The starting design is an antibody Fv that sits mainly against a strand and the following loop of YqcD, an uncharacterized protein from Bacillus subtilis. Its heavy-chain loops run along this stretch, while several light-chain residues gather around one target arginine.

Target: MNIGEAILFKYPTADPTKDFIVQNNGDGTPSYIAEWNIRAPIPTEAELKTWWEELQSTSAYEPPVQVDLLARELSQEKLARKQLEELNQTLGSELSKIKLQLLTLQGGQGS

Starting design: VH: EVQLVQSGAEVKKPGESLKISCKGSGYTFTKYNIGWVRQMPGKGLEWMGIIYPVKSIIRYSPSFQGQVTISADKSITTAYLQWSSLKASDTAMYYCARSRGPGIFLYWGQGTLVTVSS VL: DIVMTQTPLSSPVTLGQPASISCRSSQSLLDSDGYNYLSWLQQRPGQPPRLLIYDASNRASGVPDRFSGSGAGTDFTLKISRVEAEDVGVYYCMQDKELPFTFGGGTKVEIK

Folding the sequences together gives this model.
Amino acid sequence: MNIGEAILFKYPTADPTKDFIVQNNGDGTPSYIAEWNIRAPIPTEAELKTWWEELQSTSAYEPPVQVDLLARELSQEKLARKQLEELNQTLGSELSKIKLQLLTLQGGQGS
Amino acid sequence: EVQLVQSGAEVKKPGESLKISCKGSGYTFTKYNIGWVRQMPGKGLEWMGIIYPVKSIIRYSPSFQGQVTISADKSITTAYLQWSSLKASDTAMYYCARSRGPGIFLYWGQGTLVTVSS
Amino acid sequence: DIVMTQTPLSSPVTLGQPASISCRSSQSLLDSDGYNYLSWLQQRPGQPPRLLIYDASNRASGVPDRFSGSGAGTDFTLKISRVEAEDVGVYYCMQDKELPFTFGGGTKVEIK
């Protein structure tokens, strides 16, 4: 099931770079909605499945081309996610250093 | 009915930690985002950040990035706002609000007053 | 960040008379989906904020029809056709087009 396509089927004017973010962690777990900014409730997995099935039944779907495009997008998002995870780890390390420095200053001053 | 019930008022000293809660009920927790809003005494509203509930992805306002931690525990339908070291300037009312989409905040918690003074 | 500017700061109104509150954004709130990403909130004394209007002109459920929102792009107006005693409080506009979401400075409506 392609949840991004199911969402775009239901909300054709949605921007898939801004209005919702679909993420796959690359660990064998299913894709999920990471961020949701469409003016509606976040769909459940059951609702997404229903929308996907409706999309399949209402048109001559050509999955090989769309699968290739999604595979390219997934690879790009996977790379971007790894870069963001590295940045978050670096920021977390720097914040821990700042916190330790602050605690050291507080302990040295106030005791 | 949809409710957001926040933890009770807190009186703290500078340097102490604090974690306040916002418990959602009457709805499916993973279908709606939770935002946090600060109101300093006698002042207006400030958006602090949002948590996307499916995998607890967080976006902070730049003014609050690194100043607080937003989190959630979906098993108990609860969002949290946390300080590692409170300052007197953190004295404020803090609201959680449930949004439809980015910022349609139809449901609000009752607020948690945090007072930080020596 | 999108800056939201509200006027007036204070709006004393005779009971039963109209009130009008202006909100201006530093950038257009109209998106490619055709919606203006502007909300109006009411905060009565001692209470949490309450959503009145979303998408510039849509009344939230349970909001009286004496409240109406209008405007598009960068200029928005909240009108109360006949102010009642329960309408006393502070009114905020808010944009939800871009993070971080931002509020106007508030307009205090009071009975004179």
């Amino acid at each position: 099931m392609n949840i991004g396509e199911a969402i775009l089927f239901k909300y054709p004017t949605a921007d898939p770079t801004k209005d919702f973010i679909v993420q796959n962690n690359g660990d064998g777990t299913p894709s999920y909605i990471a961020e949701w900014n469409i003016r509606a409730p976040i769909p459940t997995e059951a609702e997404l499945k229903t929308w996907w099935e409706e999309l399949q039944s209402t048109s001559a779907y050509e999955p090989p081309v769309q699968v290739d495009l999604l595979a390219r997008e997934l690879s790009q998002e996977k790379l971007a996610r790894k870069q963001l995870e590295e940045l978050n780890q670096t920021l977390g390390s720097e914040l821990s250093k700042i916190k330790l420095q602050l605690l050291t200053l507080q302990g040295g001053q106030g005791s | 009915e949809v409710q957001l019930v926040q933890s009770g008022a807190e009186v703290k000293k500078p340097g102490e930690s604090l974690k306040i809660s916002c418990k959602g009920s009457g709805y499916t927790f993973t279908k709606y985002n939770i935002g946090w809003v600060r109101q300093m005494p006698g002042k207006g509203l400030e958006w602090m950040g949002i948590i996307y509930p499916v995998k607890s992805i967080i976006r902070y306002s730049p003014s609050f990035q690194g100043q607080v931690t937003i989190s959630a525990d979906k098993s108990i339908t609860t969002a949290y706002l946390q300080w590692s070291s409170l300052k007197a300037s953190d004295t404020a009312m803090y609201y959680c609000a449930r949004s439809r989409g980015p910022g349609i905040f139809l449901y609000w918690g009752q607020g948690t007053l945090v007072t930080v003074s020596s | 960040d999108i800056v939201m500017t509200q006027t007036p700061l204070s709006s004393p109104v005779t009971l039963g008379q109209p009130a009008s509150i202006s909100c201006r954004s530093s950038q257009s709130l109209l998106d490619s989906d055709g919606y203006n990403y502007l909300s109006w909130l009411q905060q009565r004394p001692g209470q949490p904020p309450r959503l009145l209007i979303y998408d510039a002109s849509n009344r939230a459920s349970g909001v009286p029809d004496r409240f109406s929102g209008s405007g598009a792009g960068t200029d928005f107006t909240l009108k109360i056709s006949r102010v009642e005693a329960e309408d006393v409080g502070v009114y905020y506009c808010m944009q939800d087009k871009e993070l971080p979401f931002t509020f106007g400075g508030g307009t205090k409506v009071e009975i004179k």

All structures and binding effects here come from computation rather than measurement. Binder residues carry H: or L: for heavy or light chain and are numbered sequentially along each; target residues have no prefix. The parent is the best design so far.

## H:K31→R

H:K31, in CDR-H1, lies against P41 and T44, hydrogen-bonds to the I42 backbone and pairs with E47. Does H:K31→R improve predicted binding?

Yes, and this variant becomes the parent. Arginine keeps the packing, salt bridge and backbone-to-backbone bond but finds no new partner, so the contacts leave the gain unexplained.

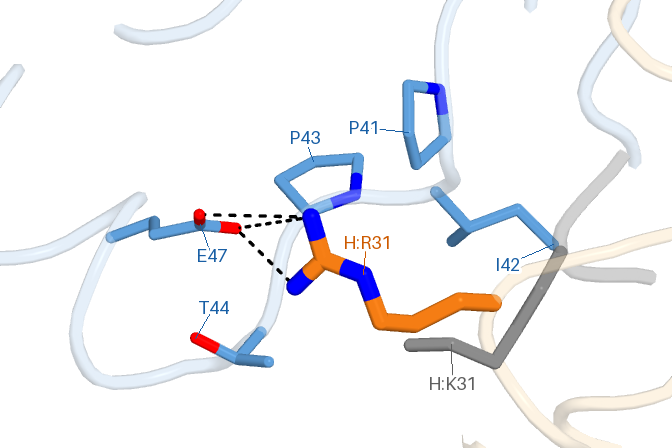
H:K31→R beside P41, I42, T44 and E47, with the old side chain gray, the new one orange and target residues blue. These views use one predicted model apiece and draw its polar contacts as dashes; the text goes by what most predictions agree on, which may be fewer bonds.

## H:Y32→L + L:K97→Y

H:Y32 rests on P41, while L:K97 in CDR-L3 has no steady partner. Would H:Y32→L + L:K97→Y give a stronger or weaker predicted binder?

Far weaker, with no reliable pose. This variant alone cannot separate the two replacements.

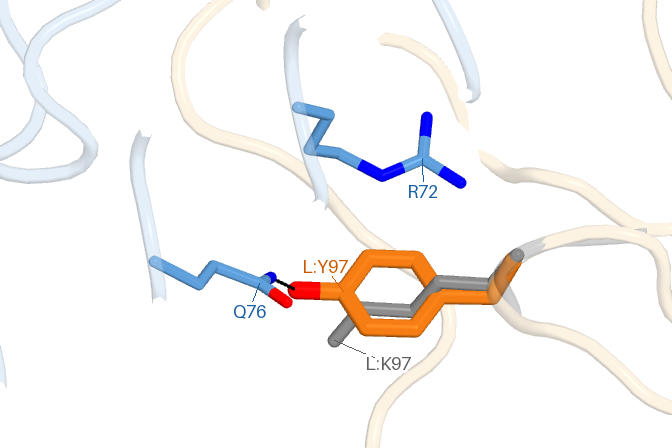
L:K97→Y near R72 and Q76, with the parent overlaid on the new pose.

## H:K55→M

H:K55, in CDR-H2, leans on the target's Y32. Is H:K55→M expected to bind more poorly than the parent?

No, predicted binding is comparable, and the parent stays. Methionine meets the same ring, suggesting that this contact does not need lysine's charge.

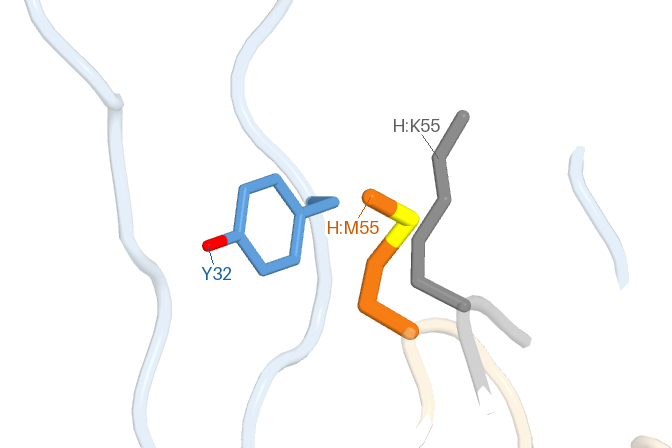
H:K55→M beside the target's Y32.

## H:R31→M

H:R31 contacts P41, I42 and T44 and pairs with E47. With H:R31→M as the only difference, would predicted binding stay the same?

No, it falls sharply, and the binder's placement becomes uncertain. Methionine is long but nonpolar, which may suit this partly polar site badly.

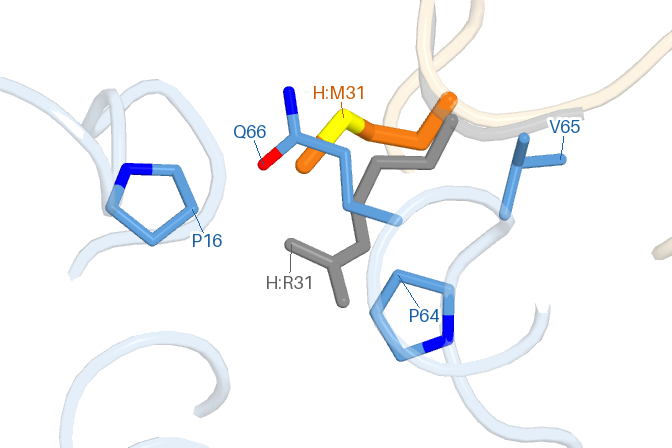
H:R31→M near P16, P64, V65 and Q66, with the parent overlaid.

## H:Y32→L

The ring of H:Y32, in CDR-H1, lies against P41. Does H:Y32→L alone help modelled binding?

No, it makes it far worse, leaving no dependable pose even without the light-chain replacement. Aromatic rings stack well on proline, and branched leucine probably cannot supply that flat face.

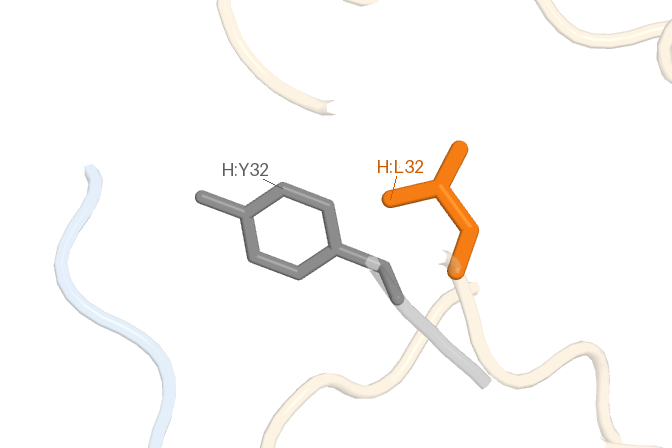
H:Y32→L with the parent overlaid and no target residue near enough to draw.

## H:K55→W

H:K55 touches the target's Y32. Would H:K55→W strengthen or weaken computed binding?

It weakens it greatly, and no clear binding mode emerges. Since methionine is tolerated, the rigid bulk of tryptophan is a likelier cause than the lost charge.

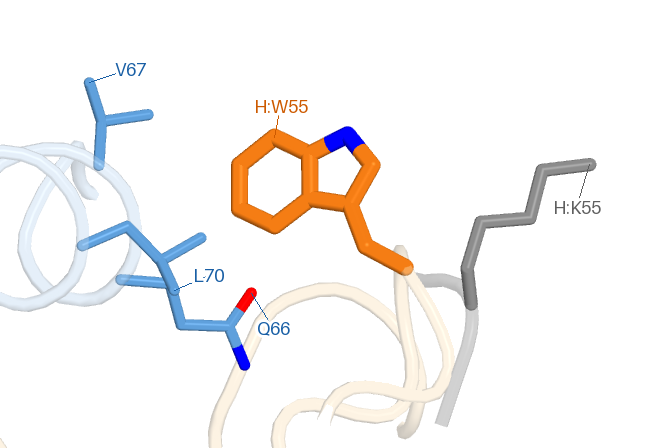
H:K55→W near Q66, V67 and L70, with the parent overlaid.

## H:P102→M

H:P102, in CDR-H3, sits against N37. Is it true that H:P102→M lowers predicted binding?

Yes. Methionine still meets N37, and H:I57 gains contact with E35, so lost packing is not the evident cause. Proline may help by restraining the loop's shape.

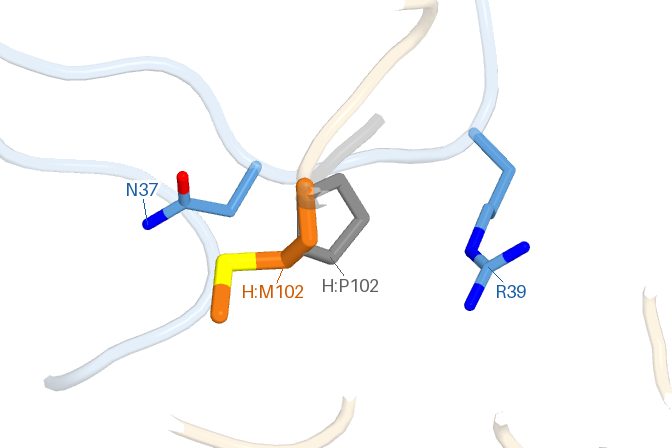
H:P102→M beside N37 and R39.

## H:P53→F + H:V54→W

In CDR-H2, H:P53 rests on I42 and H:V54 grazes I33 and I42. Would predicted binding hold steady with H:P53→F + H:V54→W?

No, it drops steeply, with no trustworthy pose. Two large rings may crowd this turn, though neither can be blamed individually.

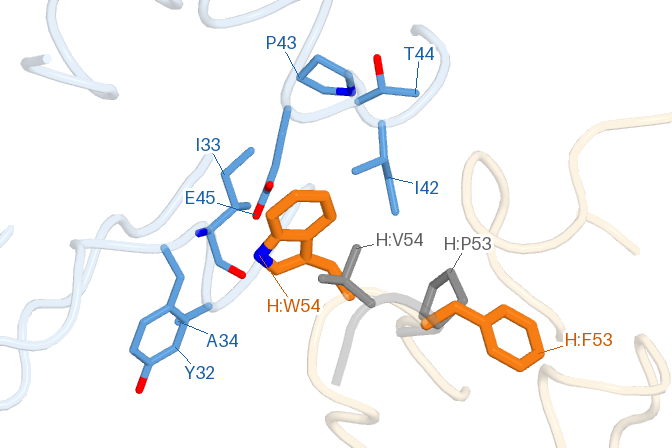
H:P53→F + H:V54→W near target Y32, I33 and I42, with the parent overlaid.

## H:R31→K + H:P102→R

H:R31 engages P41, I42, T44 and E47, and H:P102 touches N37. Does H:R31→K + H:P102→R tighten modelled binding?

No, it weakens it. H:K31 loses the T44 contact, and H:I104 leaves R39. H:R102 keeps N37 and pairs with D19, but approaches the positive K18. Either replacement could contribute, as lysine has already fared worse at H:31.

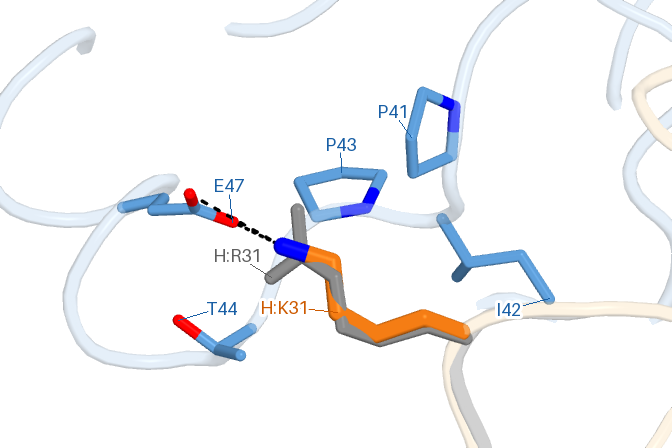
H:R31→K beside P41, I42, T44 and E47.

## H:R100→Q + H:G101→L

In CDR-H3, H:R100 lies along R39 and A40, and H:G101 bonds backbone to backbone with I38. Is H:R100→Q + H:G101→L predicted to bind more strongly or more weakly?

Much more weakly, without a settled pose. The close backbone approach may need glycine, but the two effects are not separated.

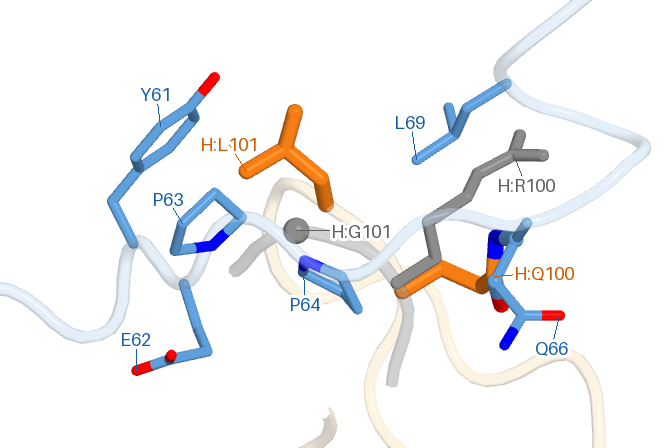
H:R100→Q + H:G101→L near Y61, E62, P63 and P64, with the parent overlaid.

## H:R31→S

H:R31 covers P41 and T44, bonds to I42 and pairs with E47. Does H:R31→S fall short of the parent in predicted binding?

No, the two are comparable, and arginine stays. Serine gives up the packing and salt bridge but bonds to the I42 backbone through both main chain and side chain, while L:S32 gains R72. These contacts may compensate, so the salt bridge seems dispensable.

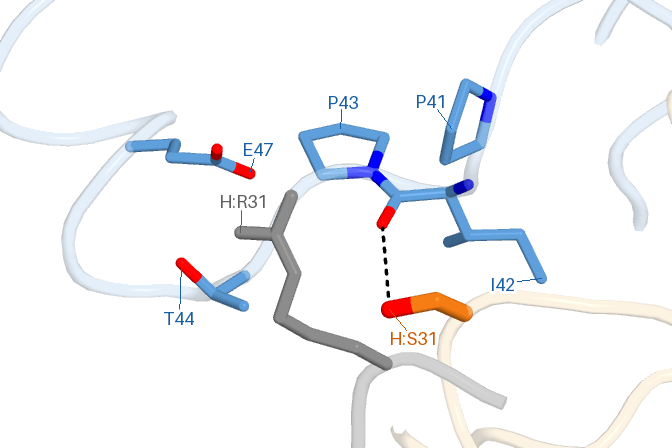
H:R31→S beside P41, I42, T44 and E47.

## H:R31→F + H:Y32→L

H:R31 and H:Y32 share P41, and the arginine also reaches I42, T44 and E47. Would H:R31→F + H:Y32→L leave computed binding unchanged?

No, it decreases greatly, and the pose is unresolved. H:Y32→L does this alone, so little can be learned about phenylalanine.

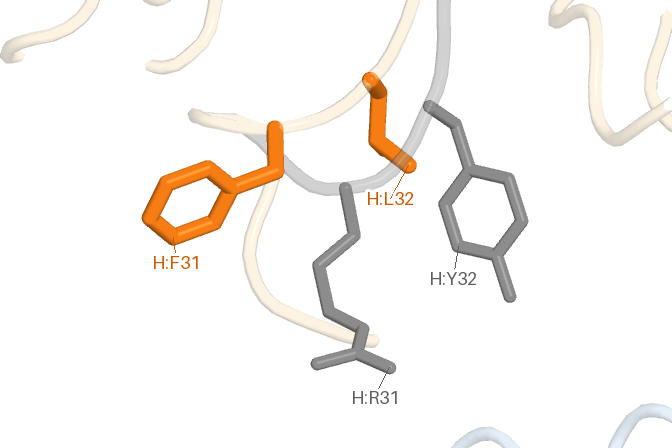
H:R31→F + H:Y32→L with the parent overlaid and no target residue near enough to draw.

## H:G101→Y + H:P102→Y

H:G101 bonds to the I38 backbone, and H:P102 meets N37. Does H:G101→Y + H:P102→Y improve predicted binding?

No, it is far worse, and the binder cannot be placed reliably. Exchanging glycine and proline for large rings probably distorts or crowds the tip of CDR-H3.

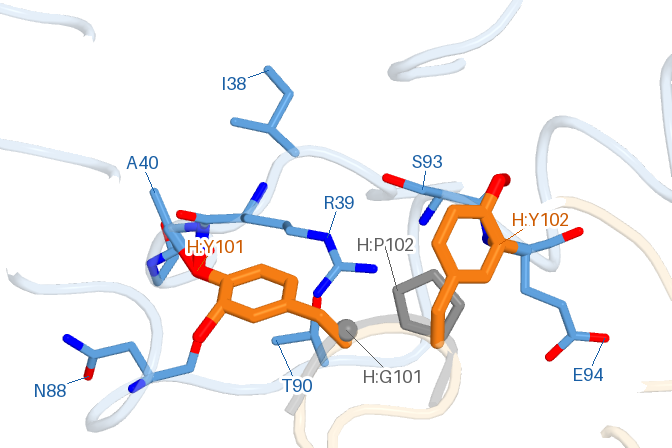
H:G101→Y + H:P102→Y near I38, R39, A40 and P41, with the parent overlaid.

## L:L99→K

L:L99, in CDR-L3, makes no consistent target contact. Would L:L99→K give a stronger or weaker predicted binder?

Stronger, and it is carried forward. Lysine only brushes N37. A polar tip may suit that neighborhood better than leucine, though so light a contact hardly explains the gain.

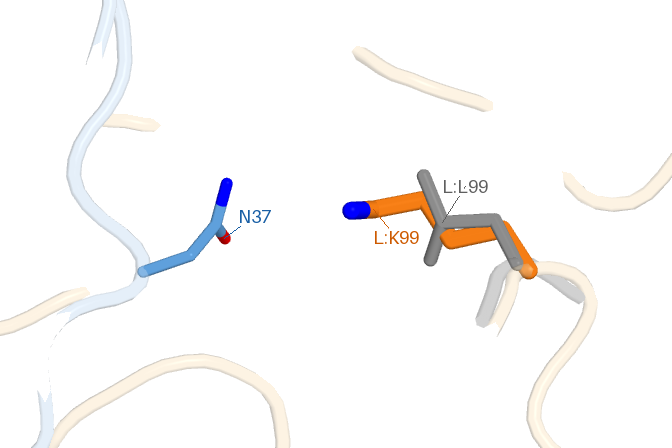
L:L99→K beside N37, with the parent overlaid.

## H:K55→Q + H:I57→W

In CDR-H2, H:K55 touches the target's Y32 and H:I57 touches A34. Is H:K55→Q + H:I57→W expected to bind more poorly?

No, predicted binding is slightly stronger, and both replacements are kept. Glutamine holds Y32, while tryptophan spreads across I21, Q23, A34 and E35. H:V54 also gains Y32, and L:K99 hydrogen-bonds to N37. Broader coverage of the strands may help, but neither replacement is tested alone.

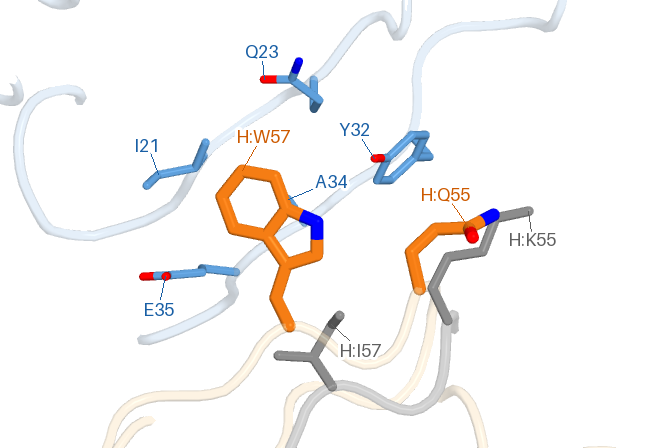
H:K55→Q + H:I57→W beside target I21, Q23, Y32, A34 and E35.

## H:R59→N

H:R59, in CDR-H2, lies against E35 and forms a salt bridge with it. Would modelled binding stay the same with H:R59→N?

No, it probably decreases, and the parent stays. Asparagine offers E35 only a hydrogen bond, the L:D31 salt bridge to K18 disappears, and H:Y52 loses its packing against N37. New contacts from H:W57 to L79 and K82, and from H:I58 to K82, apparently do not compensate.

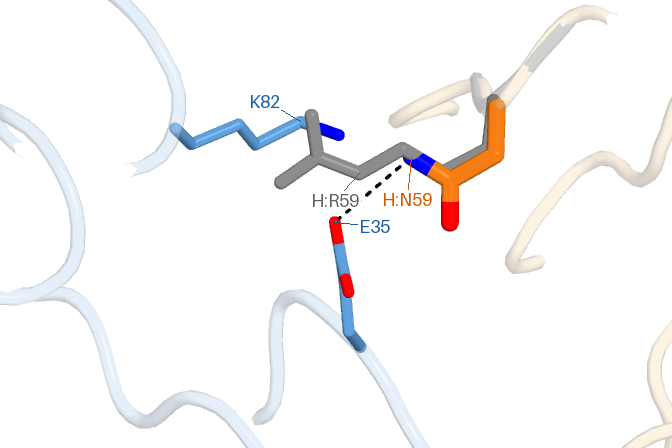
H:R59→N beside E35 and K82, with the parent overlaid.

## H:I58→T + H:R100→L

H:I58, in CDR-H2, has no steady partner, while H:R100 lies along R39 and A40. Does H:I58→T + H:R100→L improve computed binding?

Yes, and both enter the parent. Threonine still lacks a steady contact, while leucine keeps R39 and A40 and adds P41. Nonpolar packing without a positive charge beside R39 is a plausible reason, although threonine could contribute indirectly.

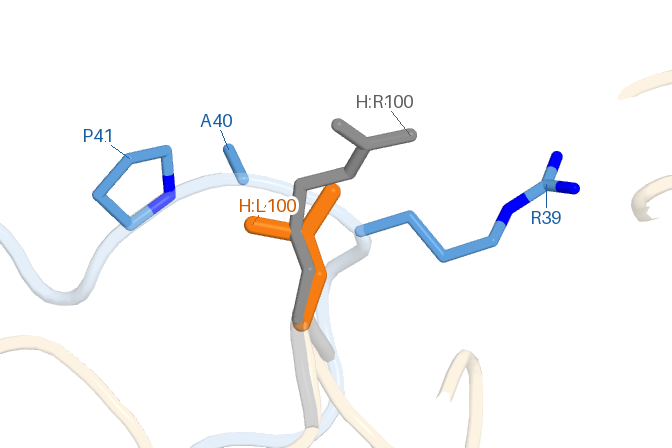
H:R100→L beside R39, A40 and P41, with the parent overlaid.

## H:T30→M + H:V54→M

H:T30, in CDR-H1, skims I42, and H:V54 rests on the target's Y32. Would H:T30→M + H:V54→M strengthen or weaken predicted binding?

It weakens it greatly. H:M30 still only skims I42, H:M54 shifts to I33, and H:R31 loses its side-chain bond to I42. Contacts with I38 and R39 are gained elsewhere, so the size of the loss is poorly explained.

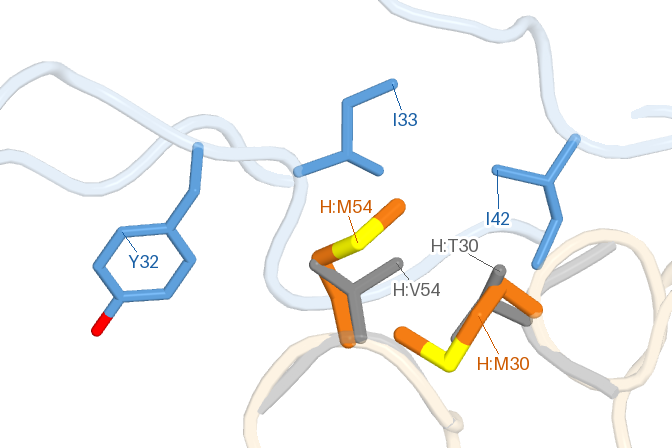
H:T30→M + H:V54→M beside target Y32, I33 and I42.

## H:R31→F + L:Y35→N

H:R31 engages P41, I42, T44 and E47, while L:Y35 in CDR-L1 just reaches R39. Is H:R31→F + L:Y35→N a poorer predicted binder than the parent?

Yes, by a wide margin. Phenylalanine keeps T44 and the main-chain bond to I42 but loses P41, E47 and the side-chain hydrogen bond. L:N35 has no steady partner, while H:V54 gains I42 and L:Q27 gains Q101. Lost polarity at H:31 would fit the earlier variants, but either replacement may contribute.

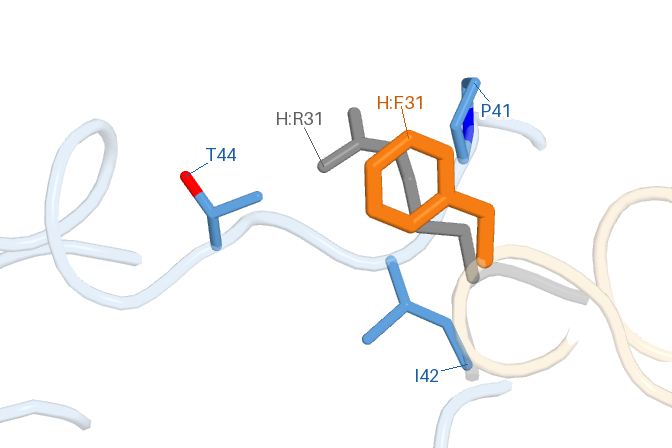
H:R31→F beside P41, I42 and T44, with the parent overlaid.

## What does this target want from a binder?

The best design carries H:K31→R + H:K55→Q + H:I57→W + H:I58→T + H:R100→L + L:L99→K. It is predicted to bind far better than the start, with a confidently modelled interface.

Final design: VH: EVQLVQSGAEVKKPGESLKISCKGSGYTFTRYNIGWVRQMPGKGLEWMGIIYPVQSWTRYSPSFQGQVTISADKSITTAYLQWSSLKASDTAMYYCARSLGPGIFLYWGQGTLVTVSS VL: DIVMTQTPLSSPVTLGQPASISCRSSQSLLDSDGYNYLSWLQQRPGQPPRLLIYDASNRASGVPDRFSGSGAGTDFTLKISRVEAEDVGVYYCMQDKEKPFTFGGGTKVEIK

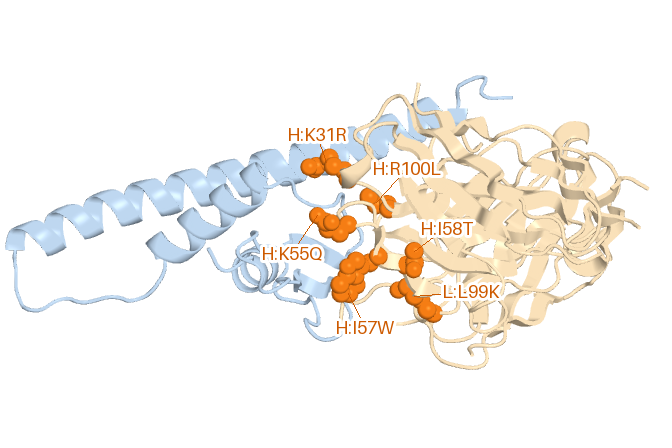
The final complex, with the target pale blue, the binder pale orange and side chains that differ from the start as orange spheres.

The predictions favor a binder that follows the target from Y32 to T44. Around P41 and I42, they favor tyrosine at H:32 and a hydrogen-bonding side chain at H:31, with arginine and serine comparable. Along the strands, they favor a flexible side chain at H:55, probably arginine at H:59 opposite E35, and, slightly, tryptophan at H:57 together with glutamine at H:55. Lysine is preferred at L:99 near N37, as is leucine at H:100 when paired with threonine at H:58. H:N33 and H:Y52 hold the region around W36, and H:I104, L:Y37 and L:D55 surround R39, though none of these is varied.

The predictions disfavor methionine at H:31 or H:102, leucine at H:32 and tryptophan at H:55. On the evidence of paired replacements only, they also argue against phenylalanine at H:31 and against enlarging the compact loop residues H:T30, H:P53, H:V54 and H:G101.